# Nanobody design against a Ruminococcus HPr protein

The target was an HPr family phosphocarrier protein from Ruminococcus sp.

Target sequence: MVSKKVTLVNAQGFHMRPADDFVNAVKKFPCKVTMMHNGKSVNLMNKMFIIASAIKCGQEVEIICDGPEEEAALAELTGMIENGFGE

Starting nanobody, numbered sequentially along the chain: QVQLVESGGGLVQAGGSLRLSCAASRSNIRILEWGWYRQAPGKQRELVADITIEEGTNYADSVKGRFTIARDNAKNTAYLQMNSLKPEDTAVYYCNAFIKLGSFKELWGQGTQVTVSS

Here is the predicted structure of the unmutated complex.
Amino acid sequence: MVSKKVTLVNAQGFHMRPADDFVNAVKKFPCKVTMMHNGKSVNLMNKMFIIASAIKCGQEVEIICDGPEEEAALAELTGMIENGFGE
Amino acid sequence: QVQLVESGGGLVQAGGSLRLSCAASRSNIRILEWGWYRQAPGKQRELVADITIEEGTNYADSVKGRFTIARDNAKNTAYLQMNSLKPEDTAVYYCNAFIKLGSFKELWGQGTQVTVSS
């Protein structure tokens, strides 16, 4: 199990496109992925749940990966957030 | 149930403009985000524009500077102003919304055809 805390840097935060991209990226990995925001887990099955969490620019999340390919998953998923989803 | 209804599509010559509208069938609901997607034959559906509840806007690179998304919260309506249209913009355009009505829900319109002739 590996984890990292990262801060959103794109102006609109986890809006429609980043939420789509993130869910699709999570689905590529065989490990369990958990995202924590304000002490609560965010359901990563559907972009709707990410958007509903209203995670904004400047806010921190923790990404937790547990299982096969956990280090590759952590690197990709946190990299997406750190790079502001290319926005 | 809440439904999204698109309007404003049609046939237009290259360089022309169209304005799409999407209205929610019910007032007094909170719409978190609006999005416009498009799908051309044989292609994957792509996000064209979205607008947040704070009115932050984002666009696909292929439409930046030509398309503008807007929302009217009093009417629960979203708009897509499409200027300088190209044949490549030909697609069915779908509106998409995230709402809270008890639970969170994702809604899709039935689509409106936009055809840009050369």

All structures and effects on binding described here were computed, not measured.

1. The first mutant combined E33F in CDR1, T52N in CDR2 and F104V in CDR3. The starting nanobody had no reliable placement on the target, so the old residues had no assignable contacts. The result was a predicted loss. The mutant also lacked a reliable placement, leaving no contacts to explain the difference.

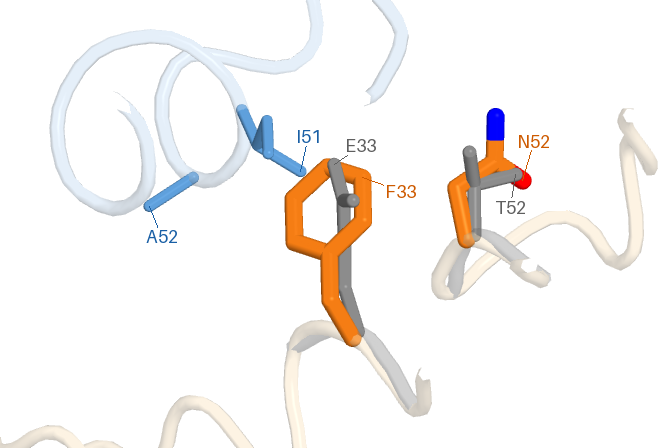
E33F and T52N near target I51 and A52, with the old binder overlaid on the new pose (old side chains gray, new ones orange, target residues blue). The close-ups each come from a single predicted structure, whose polar contacts are dashed; the description keeps to bonds found in a majority of the models.

2. G56F in CDR2 and K105Q in CDR3 were made on the starting sequence, again with no known contacts to replace. The calculation favored this mutant, which became the running best. It adopted a defined pose, with F56 against target Q12 and H15 and Q105 grazing target M48. The added aromatic surface plausibly anchored CDR2, though neither substitution was tested alone.

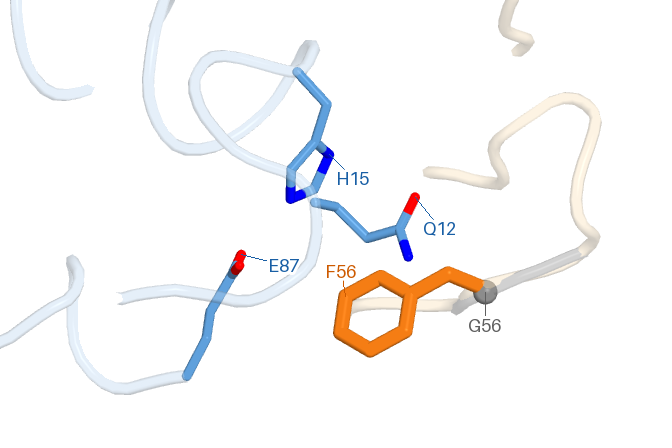
G56F with target Q12, H15 and E87, the old binder overlaid on the new pose.

3. E33R, T52I and F98S altered all three CDRs. E33 had lain against target H15 and M16 and hydrogen-bonded to the M16 backbone, T52 had touched target H15, and F98 had covered target M48, I51 and A52. A large predicted loss followed, and the running best stood. No dependable pose remained; charge reversal at 33 and lost hydrophobic surface at 98 were both plausible causes.

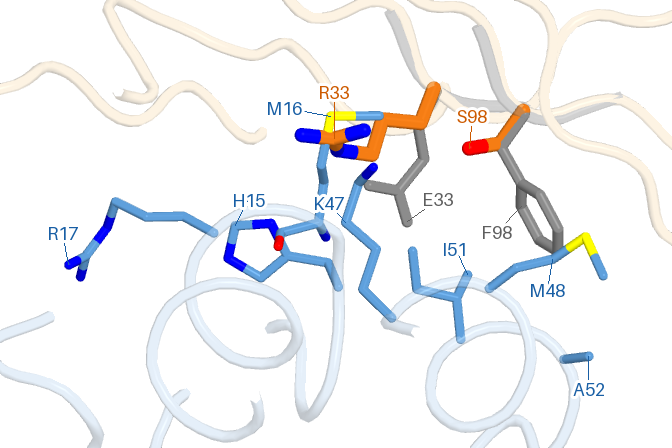
E33R and F98S overlaid on the earlier pose, with target H15, M16, M48, I51 and A52 among the residues drawn.

4. T52I was next joined by N96G and E106Q in CDR3. T52 had rested on target H15, N96 had hydrogen-bonded to target K47, and E106 had formed a salt bridge with that lysine while touching target M48. This mutant was expected to be a much weaker binder and was dropped. Its placement became uncertain, perhaps because the lysine lost a hydrogen bond and a countercharge together.

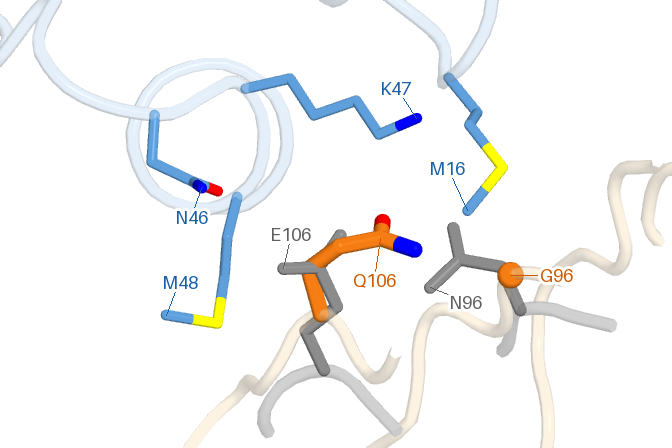
E106Q and N96G with target M16, N46, K47 and M48.

5. E106P alone replaced the glutamate that paired with target K47 and leaned on target M48. The calculation strongly disfavored it, and no clear pose survived. Proline removes the charge and also constrains the backbone, so either effect could have been responsible.

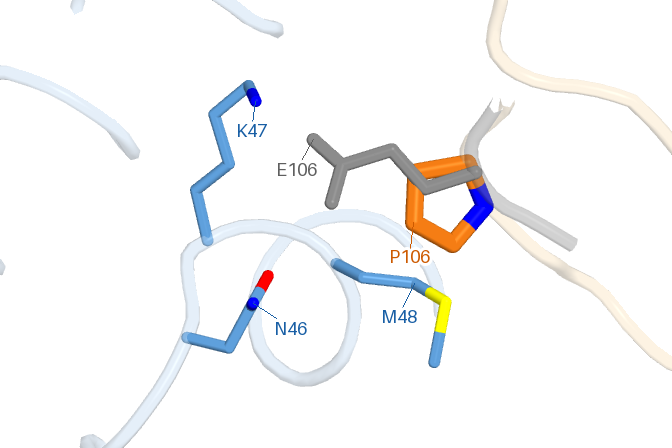
E106P overlaid on the earlier pose beside target N46, K47 and M48.

6. W34F in CDR1 and E54P in CDR2 changed residues that had only brushed target M16 and Q12, respectively. The pair was expected to hurt and was not kept. The pose became unreliable, which such marginal contacts did not explain; altered loop shape was one possibility.

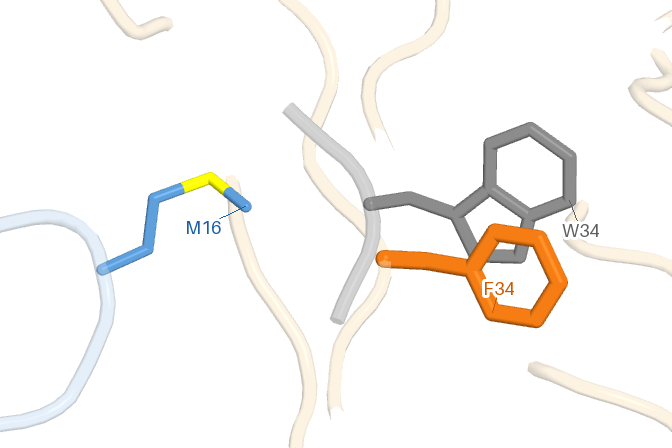
W34F beside target M16.

7. E33S shortened the residue that contacted target H15 and M16, while F56Y added a hydroxyl to the ring on target Q12 and H15. The predicted loss was large, leaving the running best in place. The mutant had no settled pose. Serine may have been too short to reach the target M16 backbone, but the tyrosine could also have contributed.

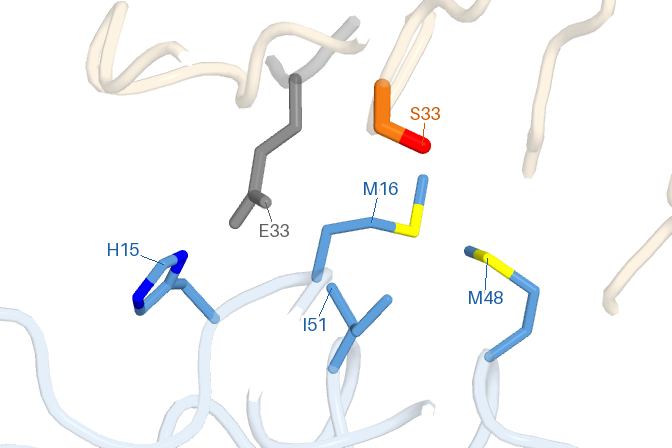
E33S with target H15, M16, M48 and I51.

8. E33Q, on its own, put an amide in place of the carboxylate that hydrogen-bonded to the target M16 backbone. It was expected to hurt badly, and the pose was no longer reliable. Since glutamine is nearly the same size, the position probably needed the carboxylate, a stronger hydrogen-bond acceptor. That fitted the predicted losses in mutants carrying phenylalanine, arginine or serine there.

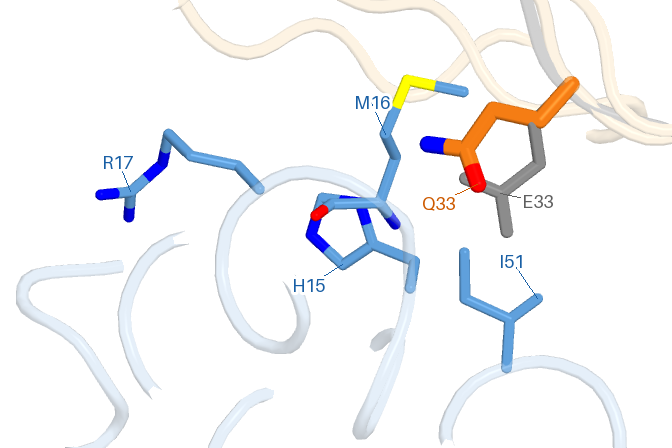
E33Q overlaid on the earlier pose with target H15, M16, R17 and I51.

9. N96Q, F98V and F104W all fell in CDR3. N96 had bonded to target K47, F98 had contacted target M48, I51 and A52, and F104 had sat on target A52. The mutant was heavily disfavored by the calculation and discarded. With three side chains resized and no trustworthy pose, the cause could not be singled out.

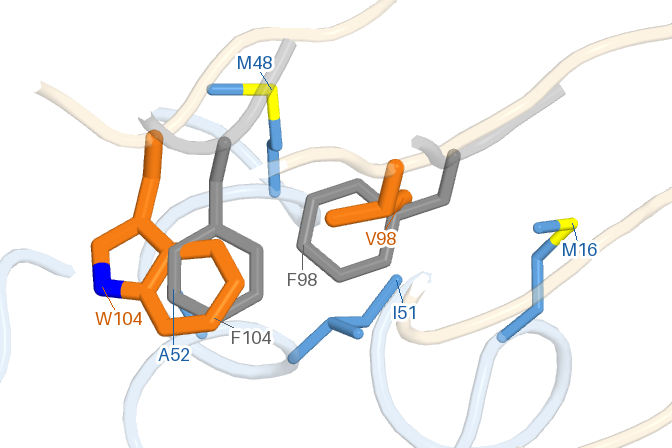
F98V and F104W with target M16, M48, I51 and A52.

10. T52L enlarged the small polar residue lying against target H15. This single substitution gave a predicted loss and left the pose uncertain. Leucine may have crowded the histidine, or the threonine's branched shape and hydroxyl may have supported CDR2.

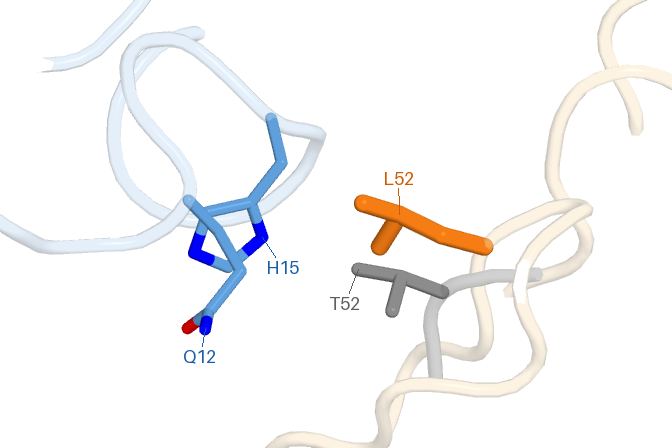
T52L near target Q12 and H15.

11. F98I exchanged the aromatic ring on target M48, I51 and A52 for a branched aliphatic side chain. The mutant was expected to be a much stronger binder and became the running best. I98 retained target M48 and I51 but not A52. Elsewhere, binder E33 reached target I51, binder N58 met target H15, and binder F104 gained target M48. Isoleucine probably let the surfaces settle closer while remaining large enough to cover the hydrophobic patch, as serine and valine may not have been.

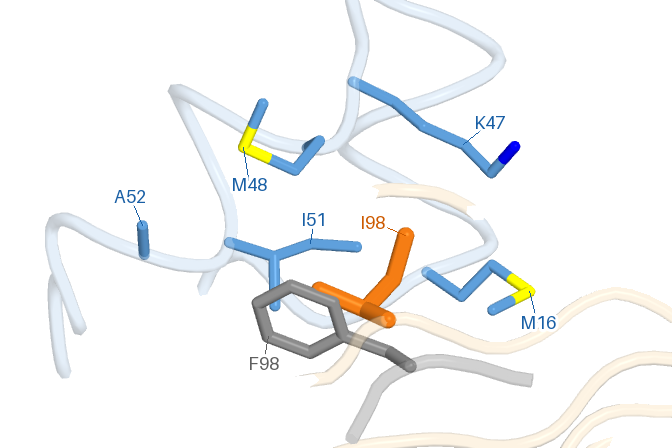
F98I with target M16, K47, M48, I51 and A52.

12. E55G and N58S in CDR2 were combined with K100L in CDR3. N58 had touched target H15 and R17 and hydrogen-bonded to R17, whereas E55 and K100 had no persistent contacts. A predicted gain made this the running best. S58 kept the bond and contact with the arginine, while G55 and L100 stayed clear of the target. Binder D50 gained a salt bridge to target R17, the binder V48 backbone bonded to the same arginine, and binder L47 met target D20. The smaller serine may have made room for this network, although it was not tested separately.

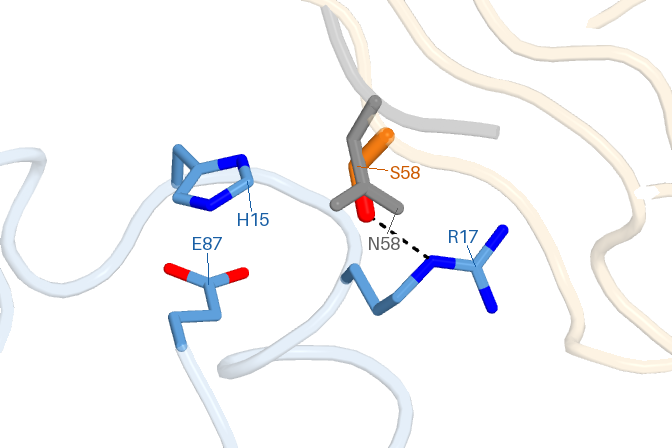
N58S with target H15, R17 and E87.

13. S58K replaced the serine bonded to target R17, and F104Q replaced the ring on target M48 and A52. This mutant was expected to be a far weaker binder and was set aside. It had no dependable placement. A positive charge beside the arginine and a polar group on the hydrophobic patch were both likely liabilities.

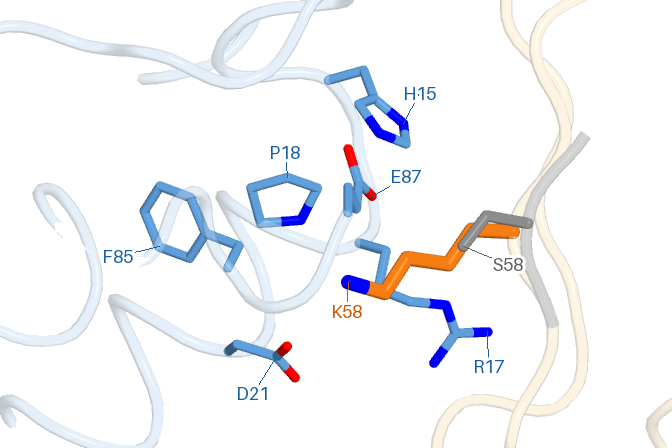
S58K overlaid on the earlier pose, with target H15, R17 and E87 among the residues drawn.

14. D50S in CDR2 was paired with F104M. D50 had hydrogen-bonded to target H15, touched target M16 and formed a salt bridge with target R17; F104 had covered target M48 and A52. The calculation disfavored the pair, so it was not carried forward. M104 preserved both contacts, but S50 kept only target M16, pointing to the lost polar interactions as the likelier cause.

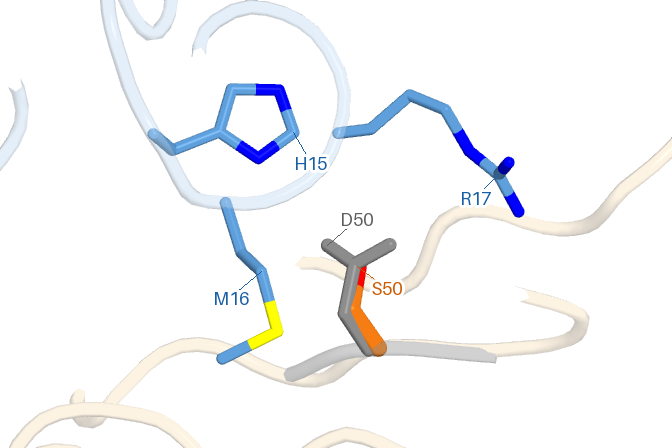
D50S with target H15, M16 and R17.

15. G35N in CDR1 came with N96A and F104V. G35 had skimmed target M16, N96 had bonded to target K47, and F104 had lain on target M48 and A52. The outcome was a large predicted loss, with the running best unchanged. No reliable pose emerged. Alanine could not hydrogen-bond to the lysine, and asparagine may have been cramped where glycine had been, but the effects were not separable.

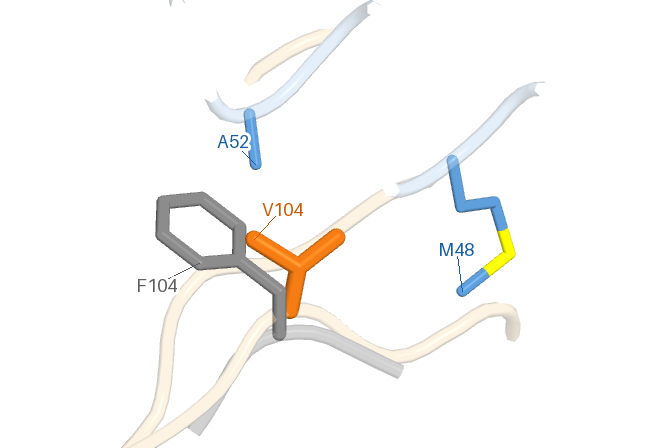
F104V with target M48 and A52.

16. T52S, S58P and F104V changed residues contacting target H15, target R17, and target M48 and A52, in that order. Together they were expected to hurt considerably and were not retained. S52 lost steady contact, and P58 touched target H15 instead of bonding to R17. Binder Y37, L47 and V48 lost contacts with target K47, D20 and R17, respectively. V104 kept its partners and added target F49, and binder L32 reached target I51. These additions apparently could not offset the disruption around the arginine.

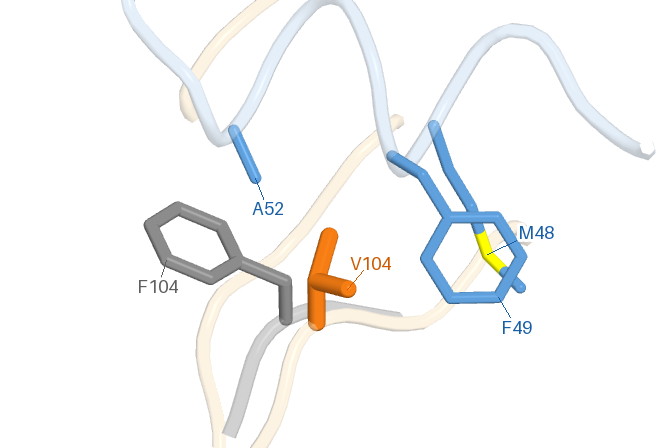
F104V with target M48, F49 and A52.

17. Y59D in CDR2 and Q105Y in CDR3 replaced residues that only grazed target R17 and M48, respectively. Predicted binding was essentially unchanged, and the running best was kept. Both new side chains remained peripheral, which probably explained the tolerance, although the binder V48 backbone lost its bond to target R17.

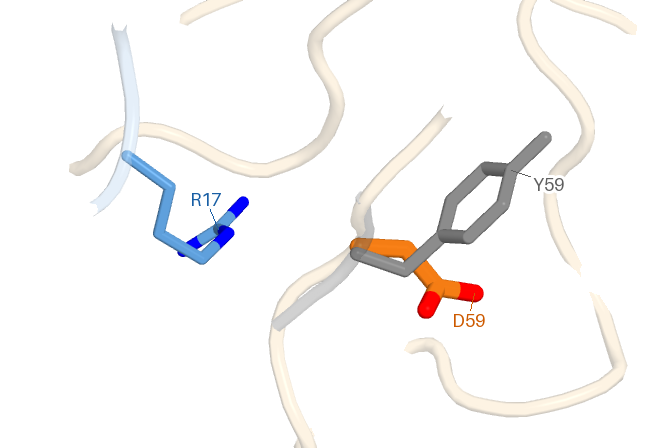
Y59D beside target R17.

The best design overall was mutant 12, carrying E55G, G56F, N58S, F98I, K100L and K105Q. It had a confidently modelled interface and a large predicted gain over the start.

Final sequence: QVQLVESGGGLVQAGGSLRLSCAASRSNIRILEWGWYRQAPGKQRELVADITIEGFTSYADSVKGRFTIARDNAKNTAYLQMNSLKPEDTAVYYCNAIILLGSFQELWGQGTQVTVSS

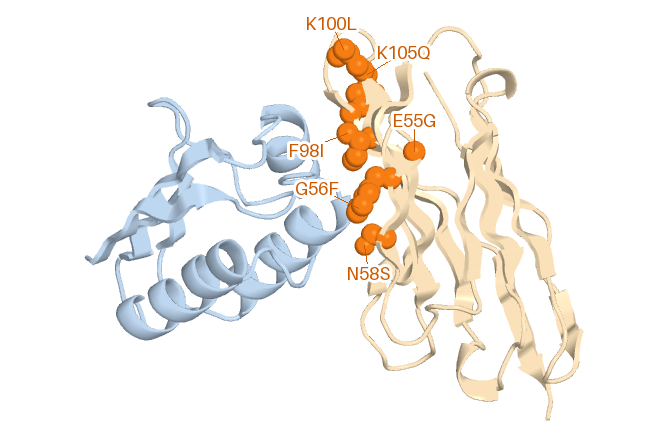
The final complex, with the target pale blue, the binder pale orange and side chains that differ from the start as orange spheres.

The predictions favored a binder that met two basic residues with acidic partners and covered the hydrophobic surface beside them. Around target H15, M16 and R17, they favored carboxylates at binder 33 and 50, threonine at 52, phenylalanine at 56 and a small hydrogen-bonding residue at 58, backed by framework L47 and V48. Target K47 was held by binder E106, N96 and framework Y37, with Y37 also bonding to target D20 and E106 to target N46. Target M48, I51 and A52 suited isoleucine at binder 98 and a hydrophobic residue such as phenylalanine at 104.

The calculations argued most directly against E33Q, E106P and T52L, and against the bulkier phenylalanine at 98. Evidence from combined substitutions also discouraged removing the acid at binder 50, replacing N96, placing lysine or proline at 58, or putting polar side chains on the hydrophobic patch. The peripheral binder positions 59 and 105 appeared to leave the most freedom.